# Antibody Fv swaps against a Caldivirga ACT domain protein

The target was an ACT domain-containing protein from Caldivirga, possibly a single domain of it.

Target sequence: MCRVVGEVGNVFGQVYRSMLASPSGLFVFLIALPNRSGTLARLTSRLAELNLNLITTYAYSVSEDLAMALLVYEAKDGLFEKAIEELRKGGAMVREAYEIKITRVLS

Its site combined strand residues (A32, L33, P34, L66, M93 to R95), helix residues (T39, R42, L43, E85, R88 to G90) and loop residues (R36, D65, G91, A92).

Starting Fv: VH: EVQLQQSGPELEKPGASVKISCMASGYDFDFYAMNWVKQSNGKSLEWIGNILPYDGYTRYNQKFKDKATLTVDKSSSTAYMQLKSLTSEDSAVYYCARNVQPVSWFDGMEYWGQGTSVTVSS VL: DIVMTQSPATLSVTPGDRVSLSCRASQSIDDELHWYQQKSHESPRLLIKYASESGIPSRFSGSGSGSDFTLSINSVEPEDVGVYYCQNSYDDEYTFGSGTKLEIK

All structures and binding outcomes were computed, and none was checked by experiment. Binder residues carry H: (heavy) or L: (light), numbered sequentially along each chain; target residues have no prefix. Each mutant was built on and compared with the reference, the best design up to that point.

## H:Y57R and H:V103F

With H:Y57R and H:V103F, predicted binding went down. H:Y57 had hydrogen-bonded to E85 and lain against R88 and K89, while H:V103 had nestled among A32, L33, P34 and M93. The mutant could not be placed reliably; charge repulsion or crowding may have contributed.

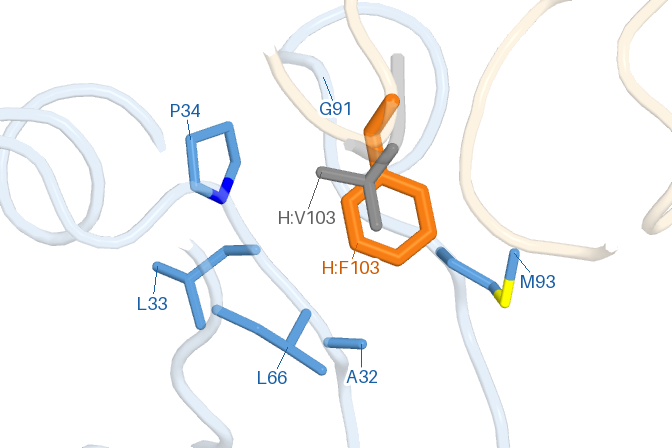
H:V103F near A32, L33, P34 and M93, with the old side chain gray, the new one orange and target residues blue. These views use one predicted model apiece and draw its polar contacts as dashes; the description keeps to bonds found in a majority of the models.

## H:Y57H and L:E32D

The modelled affinity of the H:Y57H, L:E32D mutant came out behind the reference, with no dependable pose. Both swaps shortened side chains, possibly putting E85 beyond the reach of H:H57 and ending the faint contact L:E32 had made with R42.

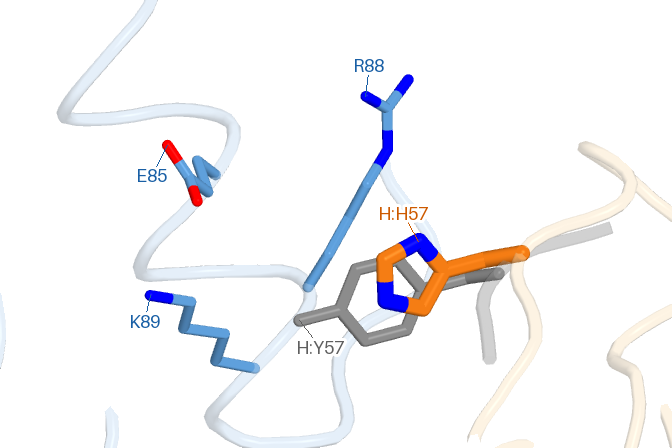
H:Y57H with E85, R88 and K89.

## H:S104I

Swapping in H:S104I gave a weaker predicted binder. The serine had only brushed G91 and A92. The mutant's pose was uncertain, but a branched side chain may have fitted poorly so near the target backbone.

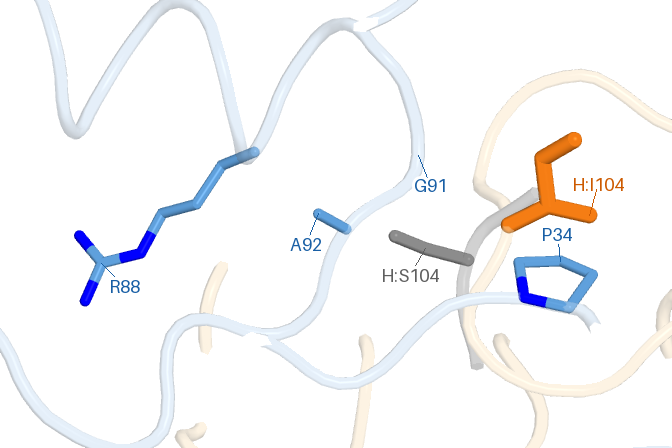
H:S104I with P34, R88, G91 and A92.

## L:E53Q and L:Y90W

When the binder took on L:E53Q and L:Y90W, its expected engagement was preserved. L:E53 had merely grazed R36, so little was at stake. Neither the glutamine nor either residue at L:90 made lasting target contact.

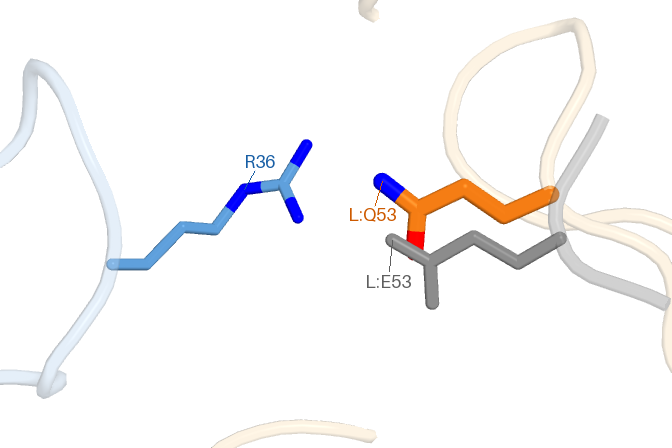
L:E53Q with R36.

## L:Y50W

L:Y50W left predicted binding about level. Both rings rested on R36, suggesting that either aromatic face suited the arginine.

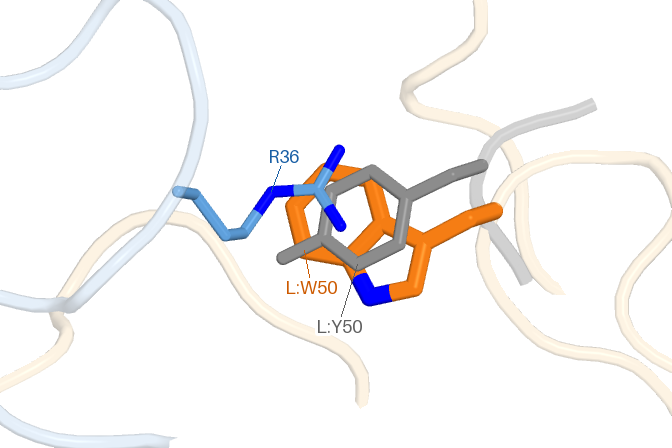
L:Y50W with R36.

## H:R59K and L:D30N

Computed affinity with H:R59K and L:D30N came out even. Arginine and lysine at H:59 both just skimmed K89, and L:30 had no stable contact in either form.

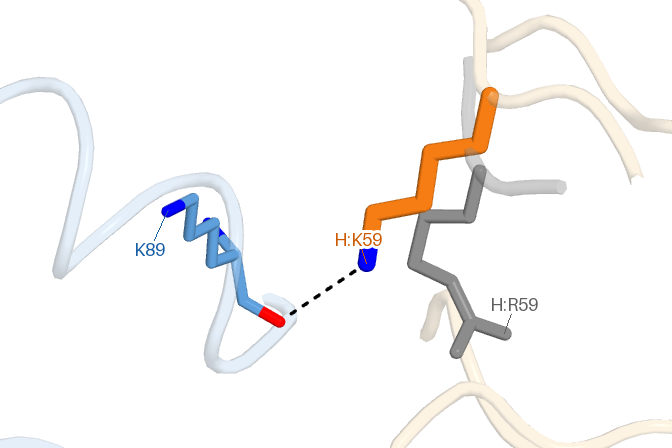
H:R59K with K89.

## H:Y57D and H:R59K

With H:Y57D and H:R59K swapped in, the binder was predicted to be weaker, and its placement was unreliable. Since H:R59K had been tolerated earlier, suspicion fell on the aspartate, which removed the ring from R88 and K89 and could have repelled E85.

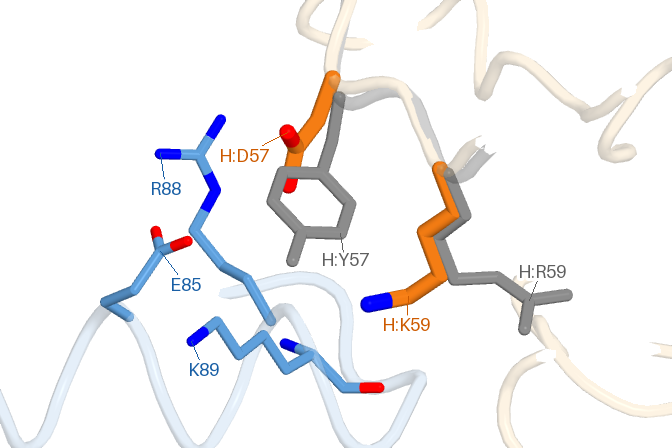
H:Y57D and H:R59K laid onto the earlier design's pose, with E85, R88 and K89.

## H:E110K

H:E110K enhanced predicted engagement, and this mutant became the reference. Neither side chain at this CDR-H3 position touched the target consistently, so the contacts did not explain the gain.

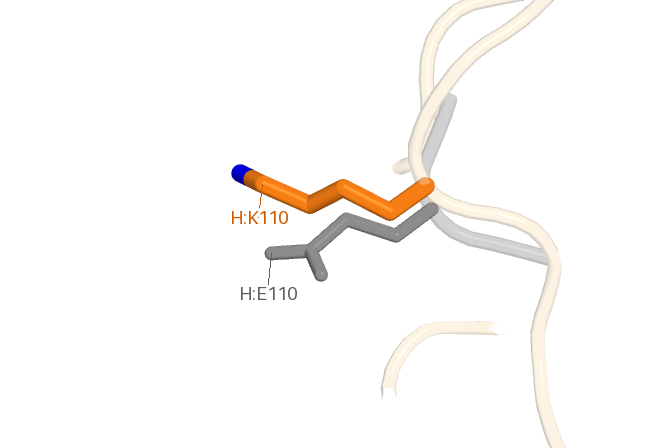
H:E110K, with no target residue close enough to draw.

## H:F31Y and H:Q101L

H:F31Y with H:Q101L moved predicted binding upward, and both were carried forward. H:Y31 kept the phenylalanine's contact with M93, reached L66 and hydrogen-bonded to R95, which its added hydroxyl could allow. H:L101 settled against P34, R36 and D65, which the reference's glutamine had only grazed. L:E53 also gained a salt bridge to R36. The credit could not be divided between the swaps.

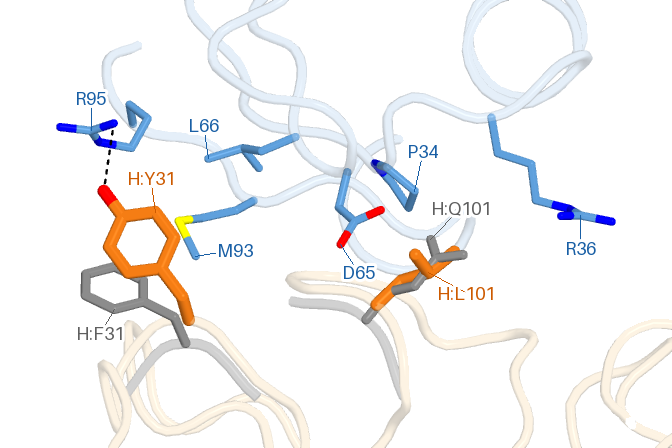
H:F31Y and H:Q101L with P34, R36, D65, L66, M93 and R95.

## H:L52F and H:S104P

The modelled affinity of the H:L52F, H:S104P mutant came out ahead, making it the reference. H:F52 stayed on M93, as the leucine had. H:S104 had lightly touched P34, whereas proline lay against G91, A92 and M93 and may have stiffened CDR-H3.

Elsewhere, H:D55 gained packing on R88 and H:W105 on P34, and H:R59 hydrogen-bonded to the K89 backbone. Contacts lapsed between H:Y31 and L66, H:Y54 and R95, and H:P102 and D65.

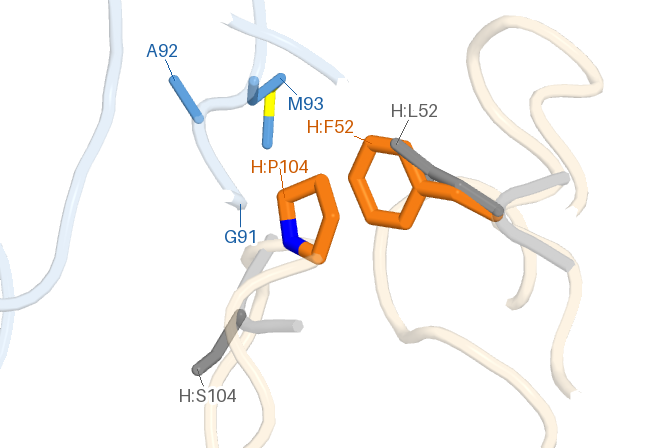
H:S104P and H:L52F with G91, A92 and M93, the old binder laid onto the new pose.

## H:Y57W and L:E32S

Swapping in H:Y57W and L:E32S produced a much weaker predicted binder. Tryptophan still covered R88 and K89 but lost the tyrosine's hydrogen bond and packing with E85. Serine gave up the salt bridge that L:E32 by then made with R42, and H:V103 came off L33. Either polar loss could have been costly.

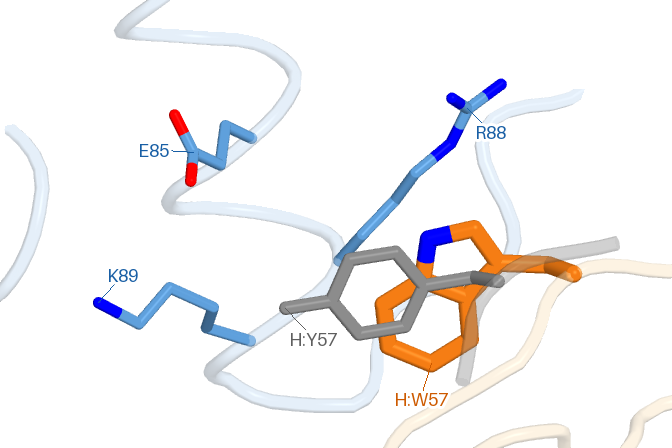
H:Y57W with E85, R88 and K89.

## H:F52H and H:L101V

Once the binder took on H:F52H and H:L101V, its expected engagement was badly impaired. The two positions still met M93 and D65, respectively, but H:Y31 left M93 and H:D55 lost its packing on R88, while H:Y54 regained R95. A more polar ring and a shorter aliphatic side chain may have fitted less snugly.

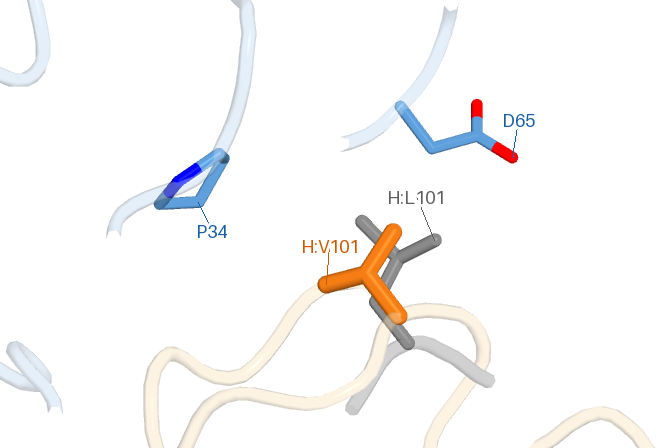
H:L101V with P34 and D65.

## H:D30E

H:D30E shifted predicted binding in neither direction. This CDR-H1 position stayed acidic and had no persistent target contact before or after.

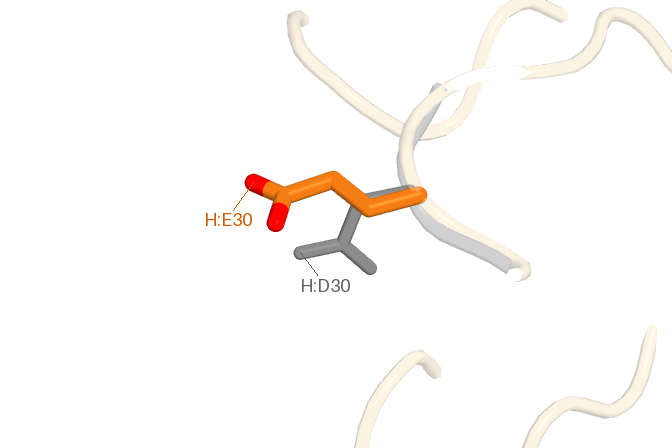
H:D30E, with no target residue close enough to draw.

## H:P102E

Computed affinity with H:P102E roughly matched the reference. Glutamate leaned on L66 as proline had, perhaps through the nonpolar part of its side chain.

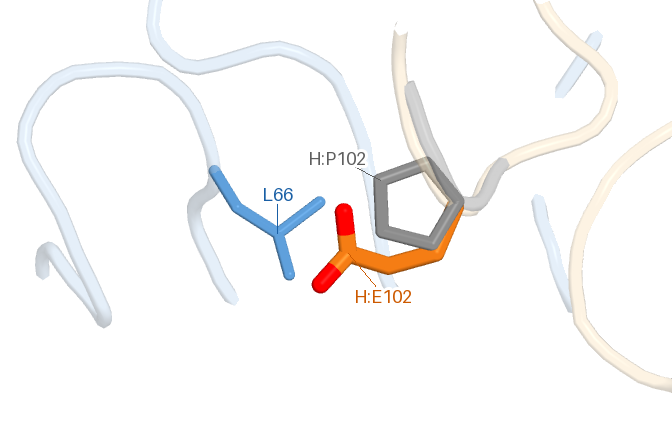
H:P102E with L66.

## H:Y57Q and L:Y50H

With H:Y57Q and L:Y50H, the binder ended up far weaker in prediction and had no trustworthy pose. The swaps removed the ring beside E85, R88 and K89 and shrank the one on R36; their effects were not separated.

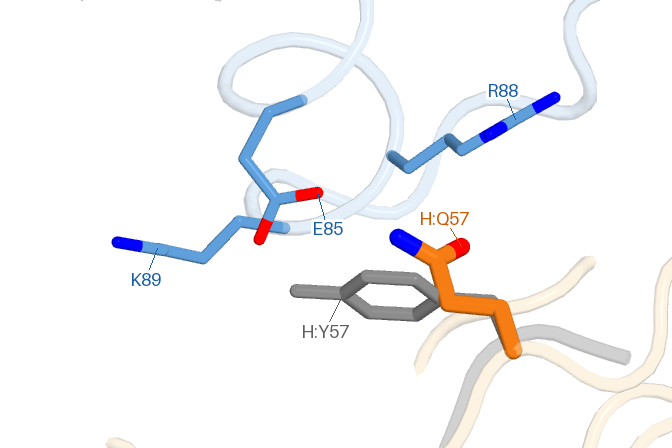
H:Y57Q laid onto the earlier design's pose, with E85, R88 and K89.

## H:P104T

H:P104T severely impaired modelled engagement. Threonine met P34 instead of G91, A92 and M93. H:W105 lost P34 and T39, and H:D55 its packing on R88. New contacts of H:P102 with D65, H:V103 with M93 and H:F106 with R42 did not compensate. Proline had probably both filled this spot and shaped the loop.

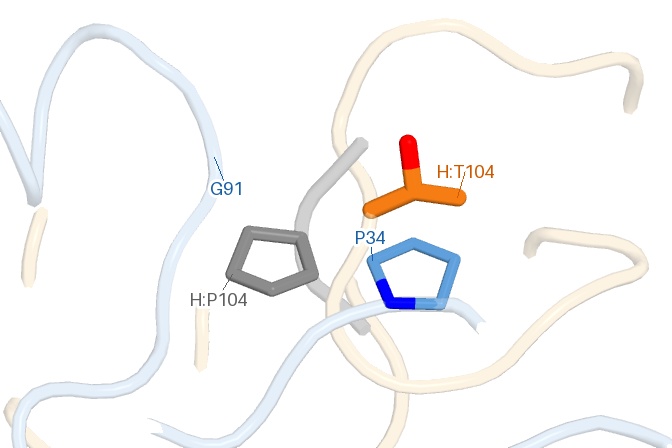
H:P104T with P34 and G91, the old binder laid onto the new pose.

## H:Y57S

H:Y57S sent predicted binding sharply downward and left the pose unresolved. This lone swap isolated the tyrosine's importance. Serine retained a hydroxyl but presumably could neither reach E85 nor cover R88 and K89.

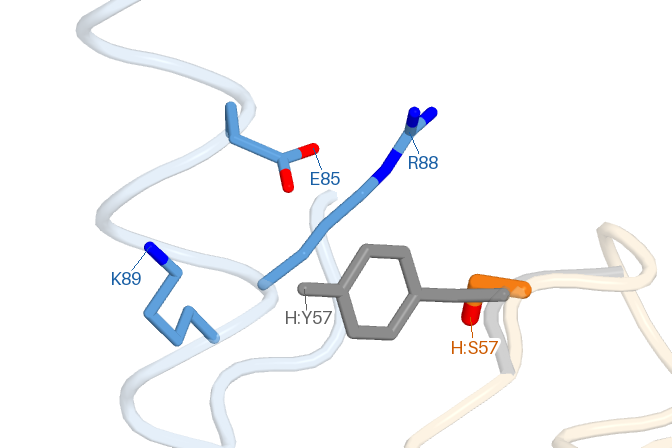
H:Y57S laid onto the earlier design's pose, with E85, R88 and K89.

## H:L101D and H:W105L

The predicted affinity of the H:L101D, H:W105L mutant fell far behind. Aspartate still touched D65 but now put like charges together. H:W105 had spanned P34, T39, R42, L43, G90 and G91, with a backbone-to-backbone hydrogen bond to G91; leucine kept only the G91 packing. The salt bridge from L:E32 to R42 also disappeared. Both swaps plausibly hurt.

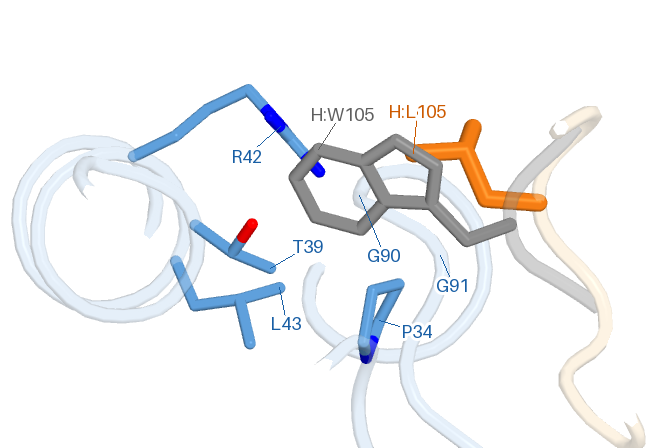
H:W105L with P34, T39, R42, L43, G90 and G91.

## Final design

The best design carried H:F31Y, H:L52F, H:Q101L, H:S104P and H:E110K. It was predicted to bind far better than the starting Fv, with a confidently modelled interface.

Final Fv: VH: EVQLQQSGPELEKPGASVKISCMASGYDFDYYAMNWVKQSNGKSLEWIGNIFPYDGYTRYNQKFKDKATLTVDKSSSTAYMQLKSLTSEDSAVYYCARNVLPVPWFDGMKYWGQGTSVTVSS VL: DIVMTQSPATLSVTPGDRVSLSCRASQSIDDELHWYQQKSHESPRLLIKYASESGIPSRFSGSGSGSDFTLSINSVEPEDVGVYYCQNSYDDEYTFGSGTKLEIK

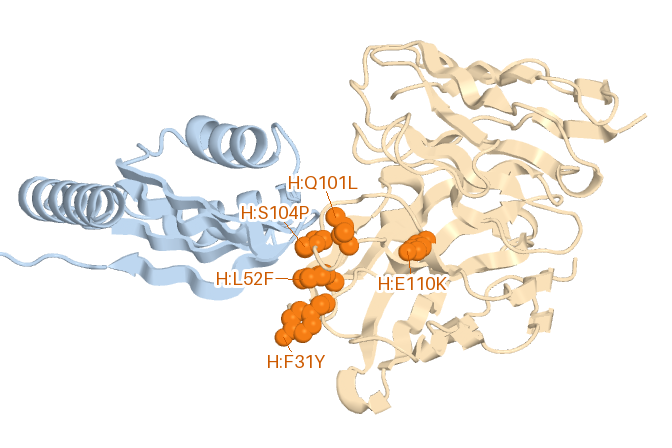
The whole final complex, with the target pale blue, the binder pale orange and side chains that differ from the start as orange spheres.

## What the target wanted from a binder

The predictions favored a largely nonpolar CDR-H3: H:L101 against D65, H:V103 on A32, L33 and P34, H:P104 along G91 to M93, and the broad ring of H:W105 between P34, the T39 to L43 stretch and G91. Aromatic H:Y31, H:F52 and H:Y54 gathered around M93. At H:57 they favored tyrosine, whose ring covered R88 and K89 while its hydroxyl could reach E85.

Acidic side chains met the target's arginines: H:D55 at R88, L:E32 at R42, and L:D31 and L:E53 at R36. Tyrosine or tryptophan suited L:50, and lysine was preferred to glutamate at H:110 for no evident reason. H:30 and H:102 tolerated the swaps tried.

The changes to avoid were replacing H:Y57, which lowered predicted binding in every mutant that did so, and putting isoleucine or threonine at H:104. Evidence from paired swaps also argued, less firmly, against shrinking H:W105 or H:L101, enlarging H:V103, histidine at H:52, shortening L:E32 and placing an acid beside D65.